# Editing a minibinder against a DUF192 domain-containing protein

The target is a DUF192 domain-containing protein from the unclassified Parcubacteria group.

Target sequence: MGIVFYFTVIRVDASYEALQRRLNEIAQFPESADATVIVGNALFFVAVAETRDEQLRGLSNIKNLPPNTGMLFPQEQAARYIFWMKDMKIPIDFIWMADNQVVHLNKSVQPPPPLDLIVPDVGADMVLELAAGSIAANGIATSSPVIITYNEQTD

Starting binder: AAQLNFDPLSPKKQEKVIEFLRELVKESRKTGDFSDKSAIRFLERLKKKFKNDPEAKKLLEQIIEVFEQ

Backbone model:
């Protein structure tokens, strides 16, 4: 019981710290990002939440999103997906995408309290989370075109 | 943020999950308690309320499992 609990707590903390270090690395070395995303005329360098555990964790407990970095949430098919702000520490923008274009936006969603459930009435196959203010600063709008390029690992 | 879909759901099942999560968020806002333990306790209460609806109970169990991971 105690040993299992201890490992579980350490793993969760290390995951959040590791993701924060990963985002900081992407900011310094954009070519190291998992993908690049162009939305309209704006370019972002992102970590990709591929696994169920990564998507369930998302940006929870992240303290800072460096400029032009973010997290991309690919989905297997277009559907109405459910996101929430539990354990978020920073405000973020949501960009909801389908068929290589923006279909919905949420600007400056605040961390709890109160806890927000984010479920727009649209089908999406991709979700991008960015630092709050990114949508406004880059003139991103619904129907803005989207280009996603997944990067090969280069160490 | 965190994405909460765990398996592909039919539109009706997904709508029900959204409804349960909206109820949870409402309760958390009312009490000011956003802890996992409070969320699980509320969802267990909902499970009892829907004791005659096996599909609702199964969906609630799936939501509870998210908080227990």

All structures and binding outcomes here are computed, and no experiment supports them.

## Round 1: leucine in place of Ala2, serine in place of Gln3, phenylalanine in place of Leu4

Note on these edits: predicted binding goes down. The original loop residues form backbone hydrogen bonds with target Trp84, Gln55 and Ile82. The variant has no reliable pose, so the cause is unclear. The starting design remains the parent sequence, which changes only when a round improves on it.

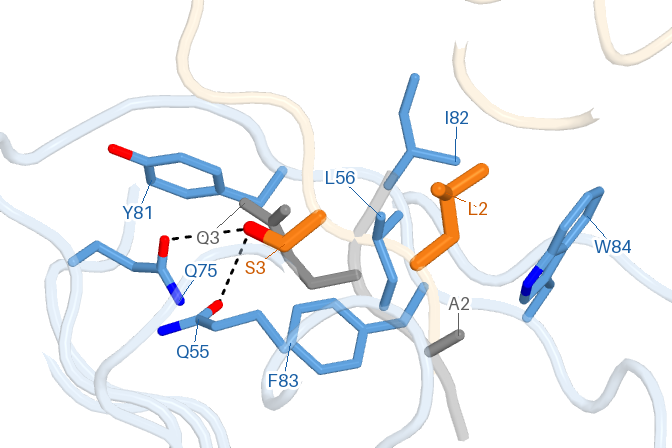
Leucine for Ala2 and serine for Gln3 near target Gln55 and Trp84, with old side chains gray, new ones orange and target residues blue. Only one of the repeated predictions is pictured each time, with dashes for its possible hydrogen bonds; the text goes by what most predictions agree on, which may be fewer bonds.

## Round 2: leucine in place of Phe6, valine in place of Ile18, valine in place of Leu24

Were the binder to take on these edits, the result would be a predicted loss of binding. Ile18, in the first helix, rests against target Arg80, Ile82 and Val119. The shorter valine reaches only Val119, a plausible cost. Positions 6 and 24 make little contact before or after.

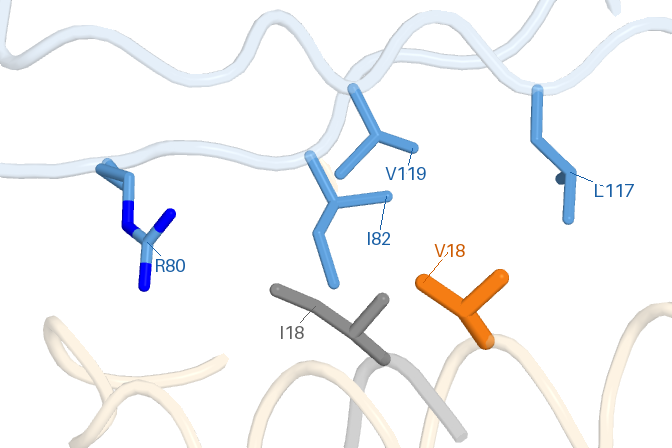
Valine for Ile18 near target Arg80, Ile82 and Val119.

## Round 3: tryptophan in place of Leu4, glutamine in place of Phe6

This pair weakens predicted binding to the target. Trp4 keeps leucine's contacts with target Ile82 and Trp84, and Gln6 settles against target Arg52. However, binder Gln3 loses its hydrogen bond to target Gln75, perhaps because the loop shifts.

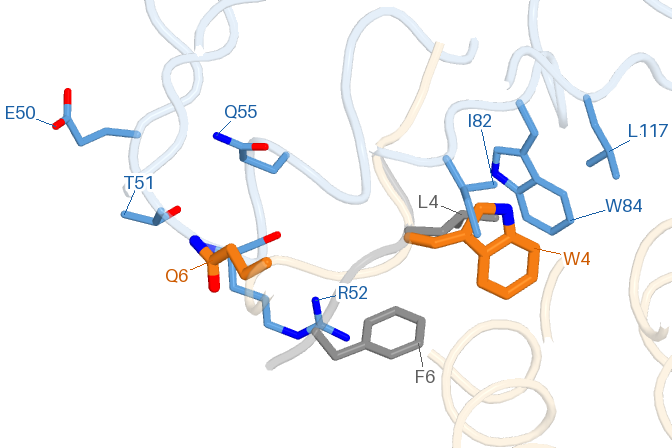
Tryptophan for Leu4 and glutamine for Phe6 near target Arg52, Ile82 and Trp84.

## Round 4: phenylalanine in place of Ala1, isoleucine in place of Arg22

Note on this pair: predicted binding falls sharply. Ala1 nestles against target Phe83 and Phe94, its backbone hydrogen-bonded to target Leu59 and Glu129. No dependable pose emerges for the variant. A ring may not fit here, outweighing any relief from removing Arg22's positive charge beside target Arg80.

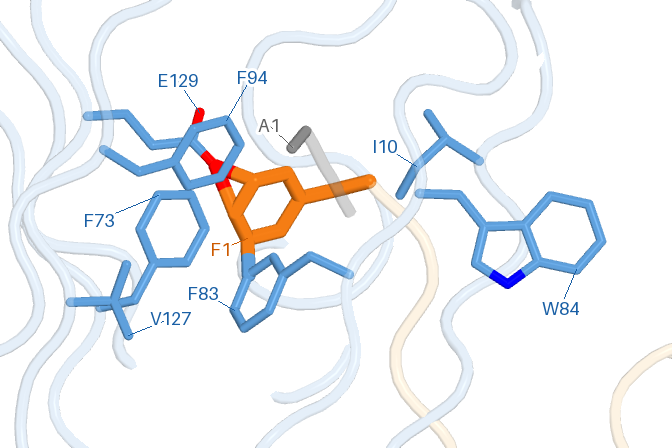
Phenylalanine for Ala1 near target Phe83, Phe94 and Glu129.

## Round 5: leucine in place of Gln3, tyrosine in place of Phe6, arginine in place of Phe67

Were the binder to adopt these edits, a large loss of binding would be expected. Leucine cannot reproduce Gln3's side-chain hydrogen bond to target Gln75, and arginine puts a positive charge where Phe67 meets target Trp84 and Lys86. Either could matter, but the pose is too uncertain to tell.

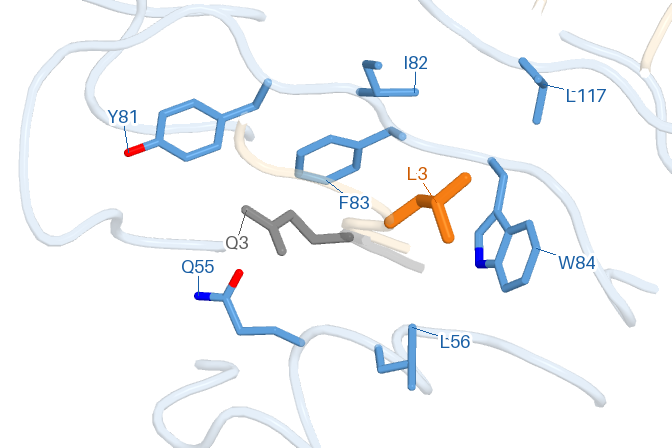
Leucine for Gln3 near target Gln55 and Phe83.

## Round 6: asparagine in place of Gln3, glutamine in place of Asn5

This pair strengthens predicted binding to the target. The shorter Asn3 keeps the hydrogen bond to target Gln75 and adds a side-chain bond to target Gln55. Where Asn5 makes no lasting contact, Gln5 lies along target Arg52, Gln55 and Leu56, bonding to Arg52 through its backbone. Either edit may help, and both enter the parent sequence.

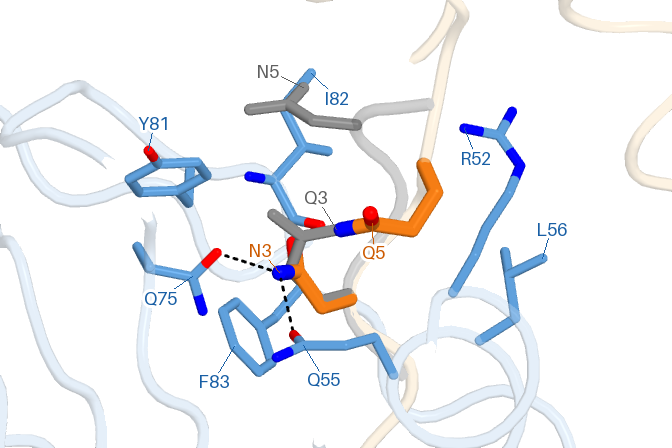
Asparagine for Gln3 and glutamine for Asn5 near target Arg52, Gln55 and Gln75.

## Round 7: glutamine in place of Ala2, aspartate in place of Pro11, isoleucine in place of Val25

Note on these edits: predicted binding stays about the same. Gln2 adds hydrogen bonds to target Ser60 and Trp84, Ile25 sits more closely against target Leu115 and Leu117, and Asp11 finds no partner. Binder Phe34 loses touch with Leu115, possibly offsetting the gains. The edits are not kept.

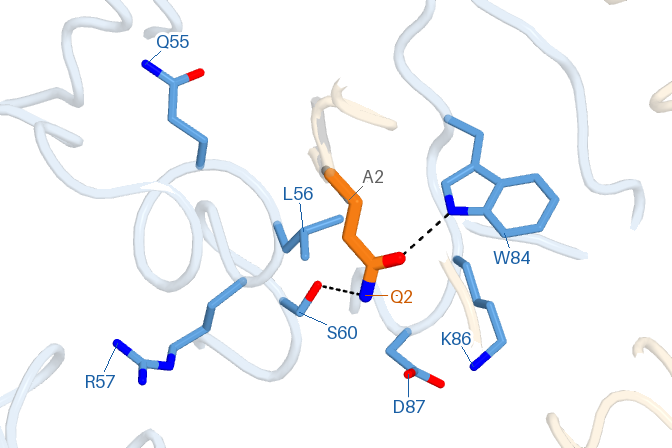
Glutamine for Ala2 near target Ser60 and Trp84.

## Round 8: glycine in place of Ala1, glutamine in place of Asn3, aspartate in place of Pro11

Were the binder to take on these edits, predicted binding would decline. Glycine gains a backbone bond to target Leu59 but lacks the methyl group that touches target Phe83 and Phe94. Gln3 gives up asparagine's side-chain bond to target Gln55. Asp11 again has no partner.

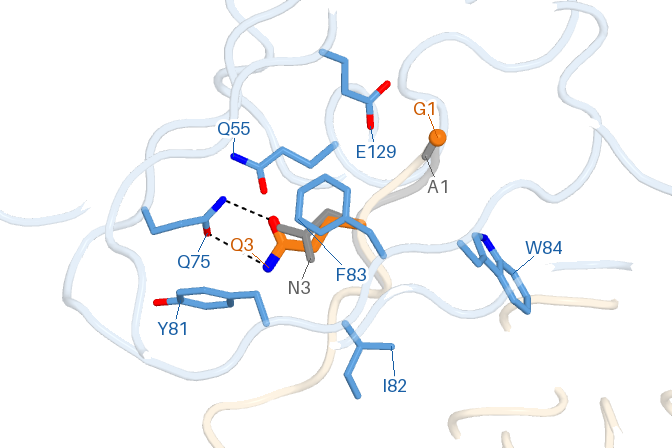
Glycine for Ala1 and glutamine for Asn3 near target Gln55, Phe83 and Glu129.

## Round 9: glycine in place of Ala1, threonine in place of Ile18

This pair leaves predicted binding essentially unchanged and is not kept. Gly1 makes the same trade as before. Thr18 only grazes target Ile82 and Val119, but binder Gln14 and Val17 now meet Ile82, perhaps compensating. Glycine seems tolerable, which hints that Gln3 contributes to the loss in round 8.

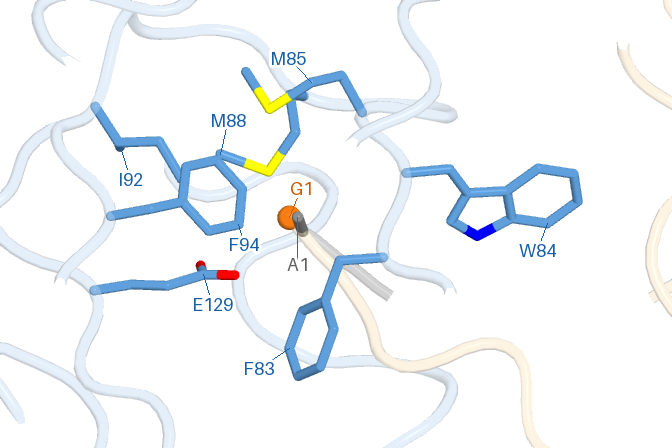
Glycine for Ala1 near target Phe83, Phe94 and Glu129.

## Round 10: leucine in place of Ala1, leucine in place of Phe6, aspartate in place of Glu15

Note on these edits: predicted binding drops steeply. No trustworthy pose is found. As in round 4, a larger first residue may crowd target Phe83 and Phe94. Shortening Glu15 could also break its salt bridge with target Arg80.

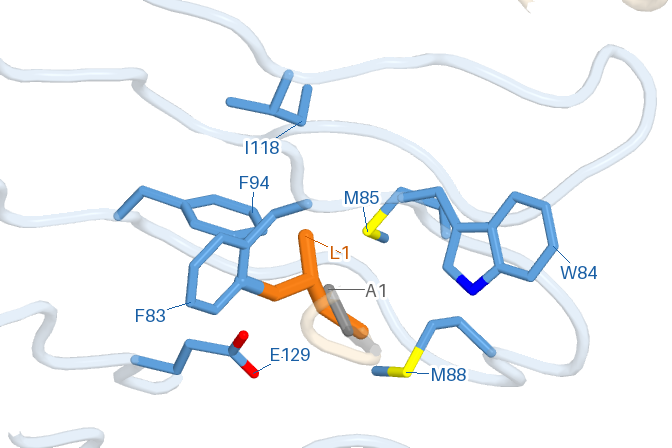
Leucine for Ala1 near target Phe83 and Phe94.

## Round 11: glutamine in place of Ala2, glutamate in place of Arg29, alanine in place of Lys37

Were the binder to adopt these edits, the result would be a predicted improvement in binding. Gln2 again bonds to target Ser60 and Trp84, and also reaches target Arg57. Glu29 retains the hydrogen bond to target Leu115's backbone but forfeits arginine's salt bridge with target Asp116. Position 37 stays off the interface. Since Gln2 brings no net gain in round 7, the credit belongs to the combination, which enters the parent sequence.

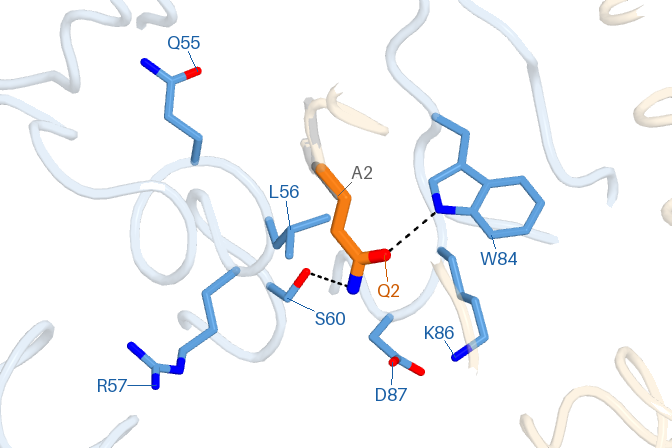
Glutamine for Ala2 near target Arg57, Ser60 and Trp84.

## Round 12: lysine in place of Glu29, glutamate in place of Gln69

This pair weakens predicted binding to the target. Lys29 still touches target Pro114 but loses the backbone bond to target Leu115, and binder Pro8 leaves target Gln77 and Ala79. Glu69 turns a hydrogen bond with target Arg52 into a salt bridge, apparently without compensating.

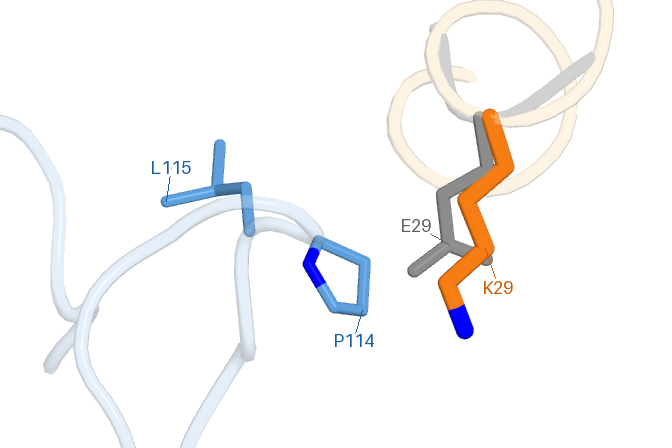
Lysine for Glu29 near target Pro114 and Leu115, with the old binder laid onto the new pose.

## Round 13: isoleucine in place of Asn3, leucine in place of Glu29

Note on this pair: predicted binding goes far down. Ile3 loses the side-chain hydrogen bonds to target Gln55 and Gln75, and Leu29 loses the bond to target Leu115. Both still touch the target, suggesting that hydrophobic contact cannot replace these polar links.

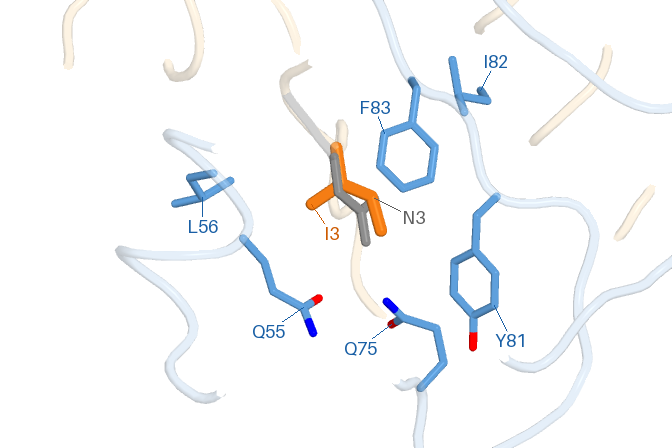
Isoleucine for Asn3 near target Gln55, Gln75 and Phe83.

## Round 14: aspartate in place of Pro11, valine in place of Gln14

Were the binder to take on this pair, predicted binding would improve. Asp11, unpaired in earlier rounds, now forms a salt bridge with target Arg80. Val14 lies against that arginine, replacing glutamine's hydrogen bond to its backbone. Valine may help position Arg80 for the aspartate. Both edits join the parent sequence.

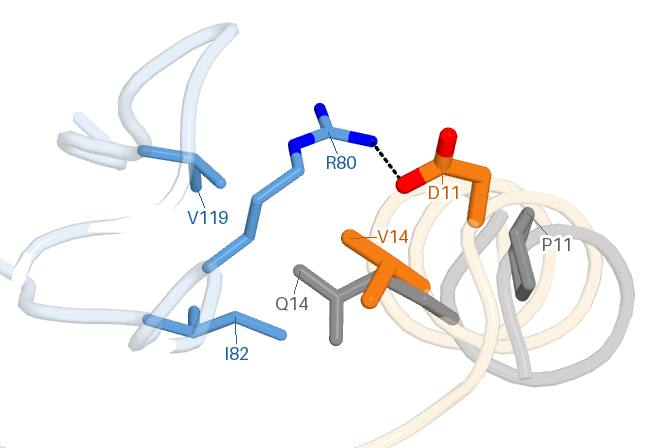
Aspartate for Pro11 and valine for Gln14 near target Arg80.

## Round 15: aspartate in place of Asn3, aspartate in place of Leu24

This pair greatly weakens predicted binding. Asp3 bonds to target Gln75 instead of Gln55's side chain, and binder Gln2 loses its bond to target Ser60. Position 24 has no stable target contact before or after. A charge beside target Phe83 may be costly, or Asp24 may destabilize the binder's first helix.

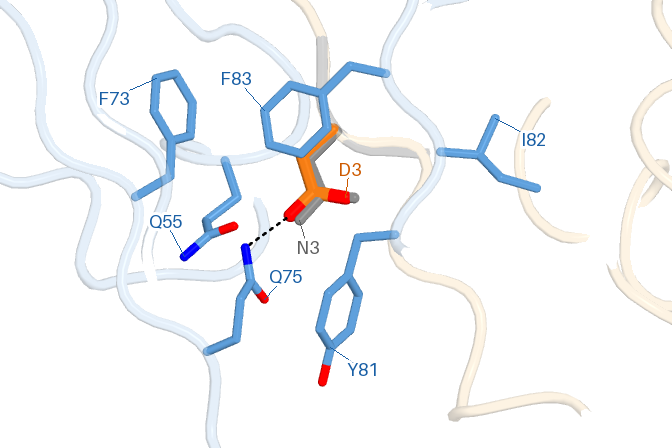
Aspartate for Asn3 near target Gln55, Gln75 and Phe83.

## Round 16: methionine in place of Ile18, methionine in place of Arg22, serine in place of Phe67

Note on these edits: predicted binding goes down. Both methionines reach target Leu117, and Met18 adds target Ile82. Ser67, in the third helix, loses phenylalanine's contact with target Trp84. Uncovering that large aromatic surface may cost more than the methionines supply.

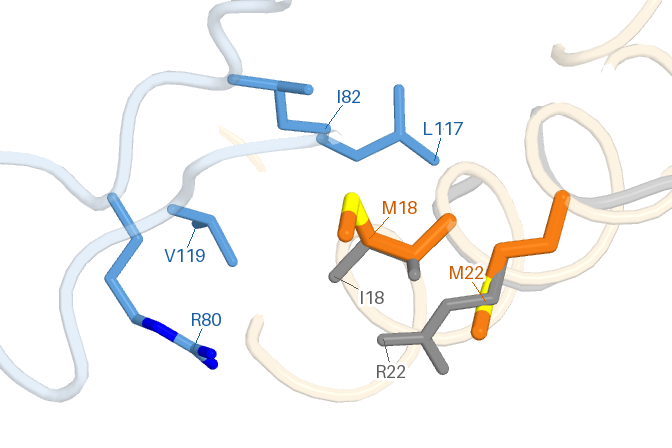
Methionines for Ile18 and Arg22 near target Ile82, Leu117 and Val119.

## Round 17: serine in place of Asn3, glutamine in place of Pro8

Were the binder to adopt this pair, a loss of binding would be expected. Ser3 preserves the hydrogen bonds to target Gln55. Gln8 abandons proline's contacts with target Gln77 and Ala79, and binder Asp11 and Val14 disengage from target Arg80. The rigid proline may help orient the helix that follows.

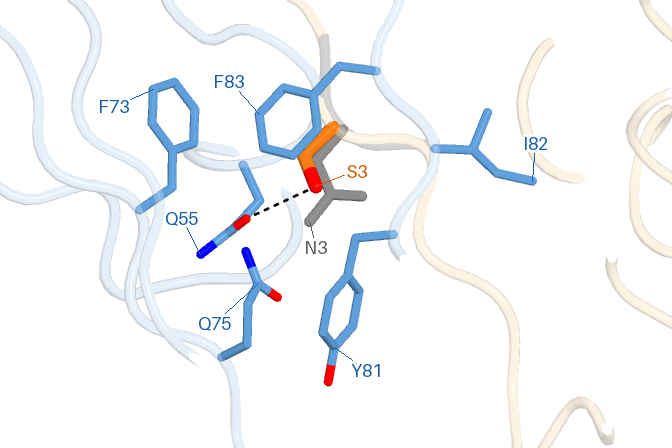
Serine for Asn3 near target Gln55, Phe73 and Phe83.

## Round 18: lysine in place of Arg22, isoleucine in place of Val25, phenylalanine in place of Ala39

These edits strengthen predicted binding to the target. Ile25 adds target Leu117 to valine's contacts with Trp84 and Leu115. In the second helix, Phe39 reaches target Trp84 and Lys86, which alanine does not. Lys22, like arginine, only brushes Leu117. Fuller hydrophobic coverage probably explains the gain, and all three edits enter the parent sequence.

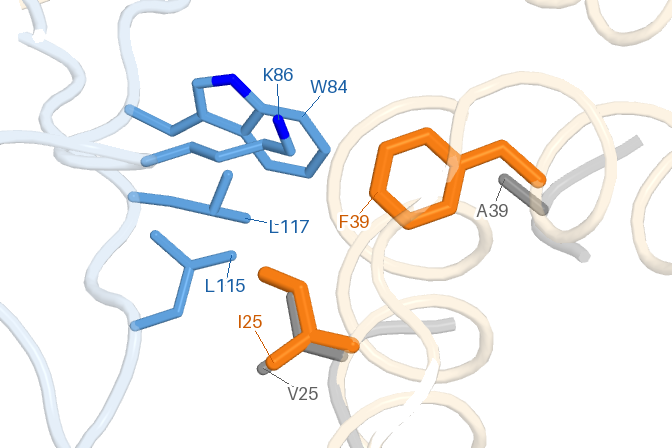
Isoleucine for Val25 and phenylalanine for Ala39 near target Trp84, Lys86 and Leu117.

## Round 19: tryptophan in place of Phe6, tryptophan in place of Ile25, leucine in place of Phe34

Note on these edits: predicted binding falls sharply. Trp6 gains contact with target Thr51, Arg52 and Gln55, but Trp25 loses target Trp84 and Leu117. Leu34 and binder Glu29 both let go of target Leu115. Tryptophan may be too bulky for position 25.

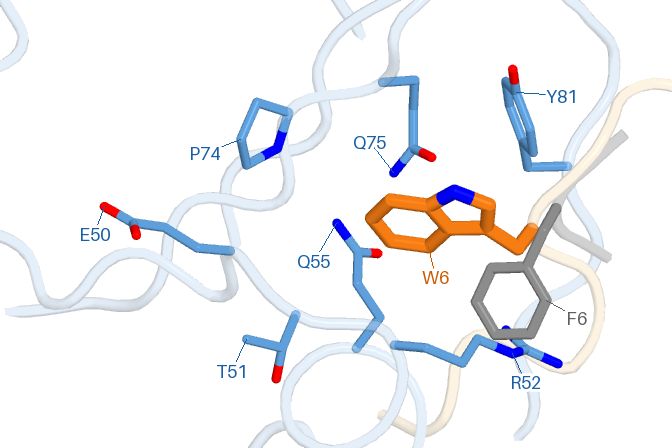
Tryptophan for Phe6 near target Thr51, Arg52 and Gln55.

## What this target wants from a binder

The best design comes from round 18 and is predicted to bind far better than the starting binder.

Final sequence: AQNLQFDPLSDKKVEKVIEFLKELIKESEKTGDFSDASFIRFLERLKKKFKNDPEAKKLLEQIIEVFEQ

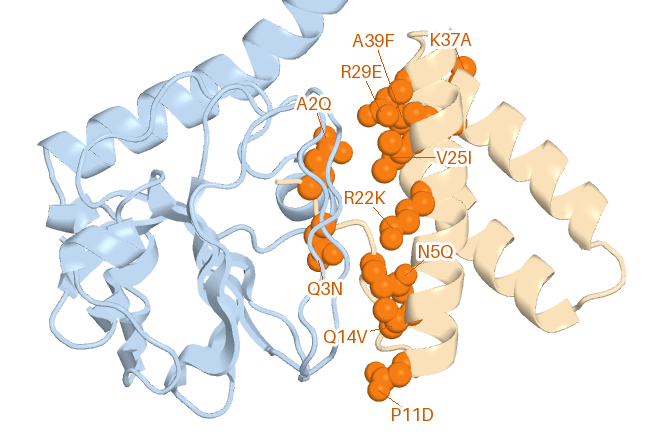
The final complex, with the target pale blue, the binder pale orange and side chains that differ from the start as orange spheres.

The predictions favor an N-terminal loop whose backbone bonds to target Gln55, Ile82, Trp84 and Glu129. Binder position 1 appears to need a small residue. Glutamine at position 2 and asparagine at position 3 supply neutral hydrogen-bonding groups for target Ser60 and Gln55, while Pro8 rests against target Gln77 and Ala79.

Along the helices, the predictions favor acidic residues at binder positions 11 and 15, with Val14 between them, to engage target Arg80, and Glu29 to bond to target Leu115's backbone. Hydrophobic binder residues, notably Leu4, Val17, Ile18, Leu21, Ile25, Phe34, Phe39 and Phe67, cover the target surface formed by Ile82, Trp84, Leu115, Leu117 and Val119.

They disfavor bulk at position 1, hydrophobic or acidic residues at position 3, tryptophan at position 25, and the loss of Pro8 or Phe67. Each of these is tested only alongside other edits, so its individual effect remains an inference.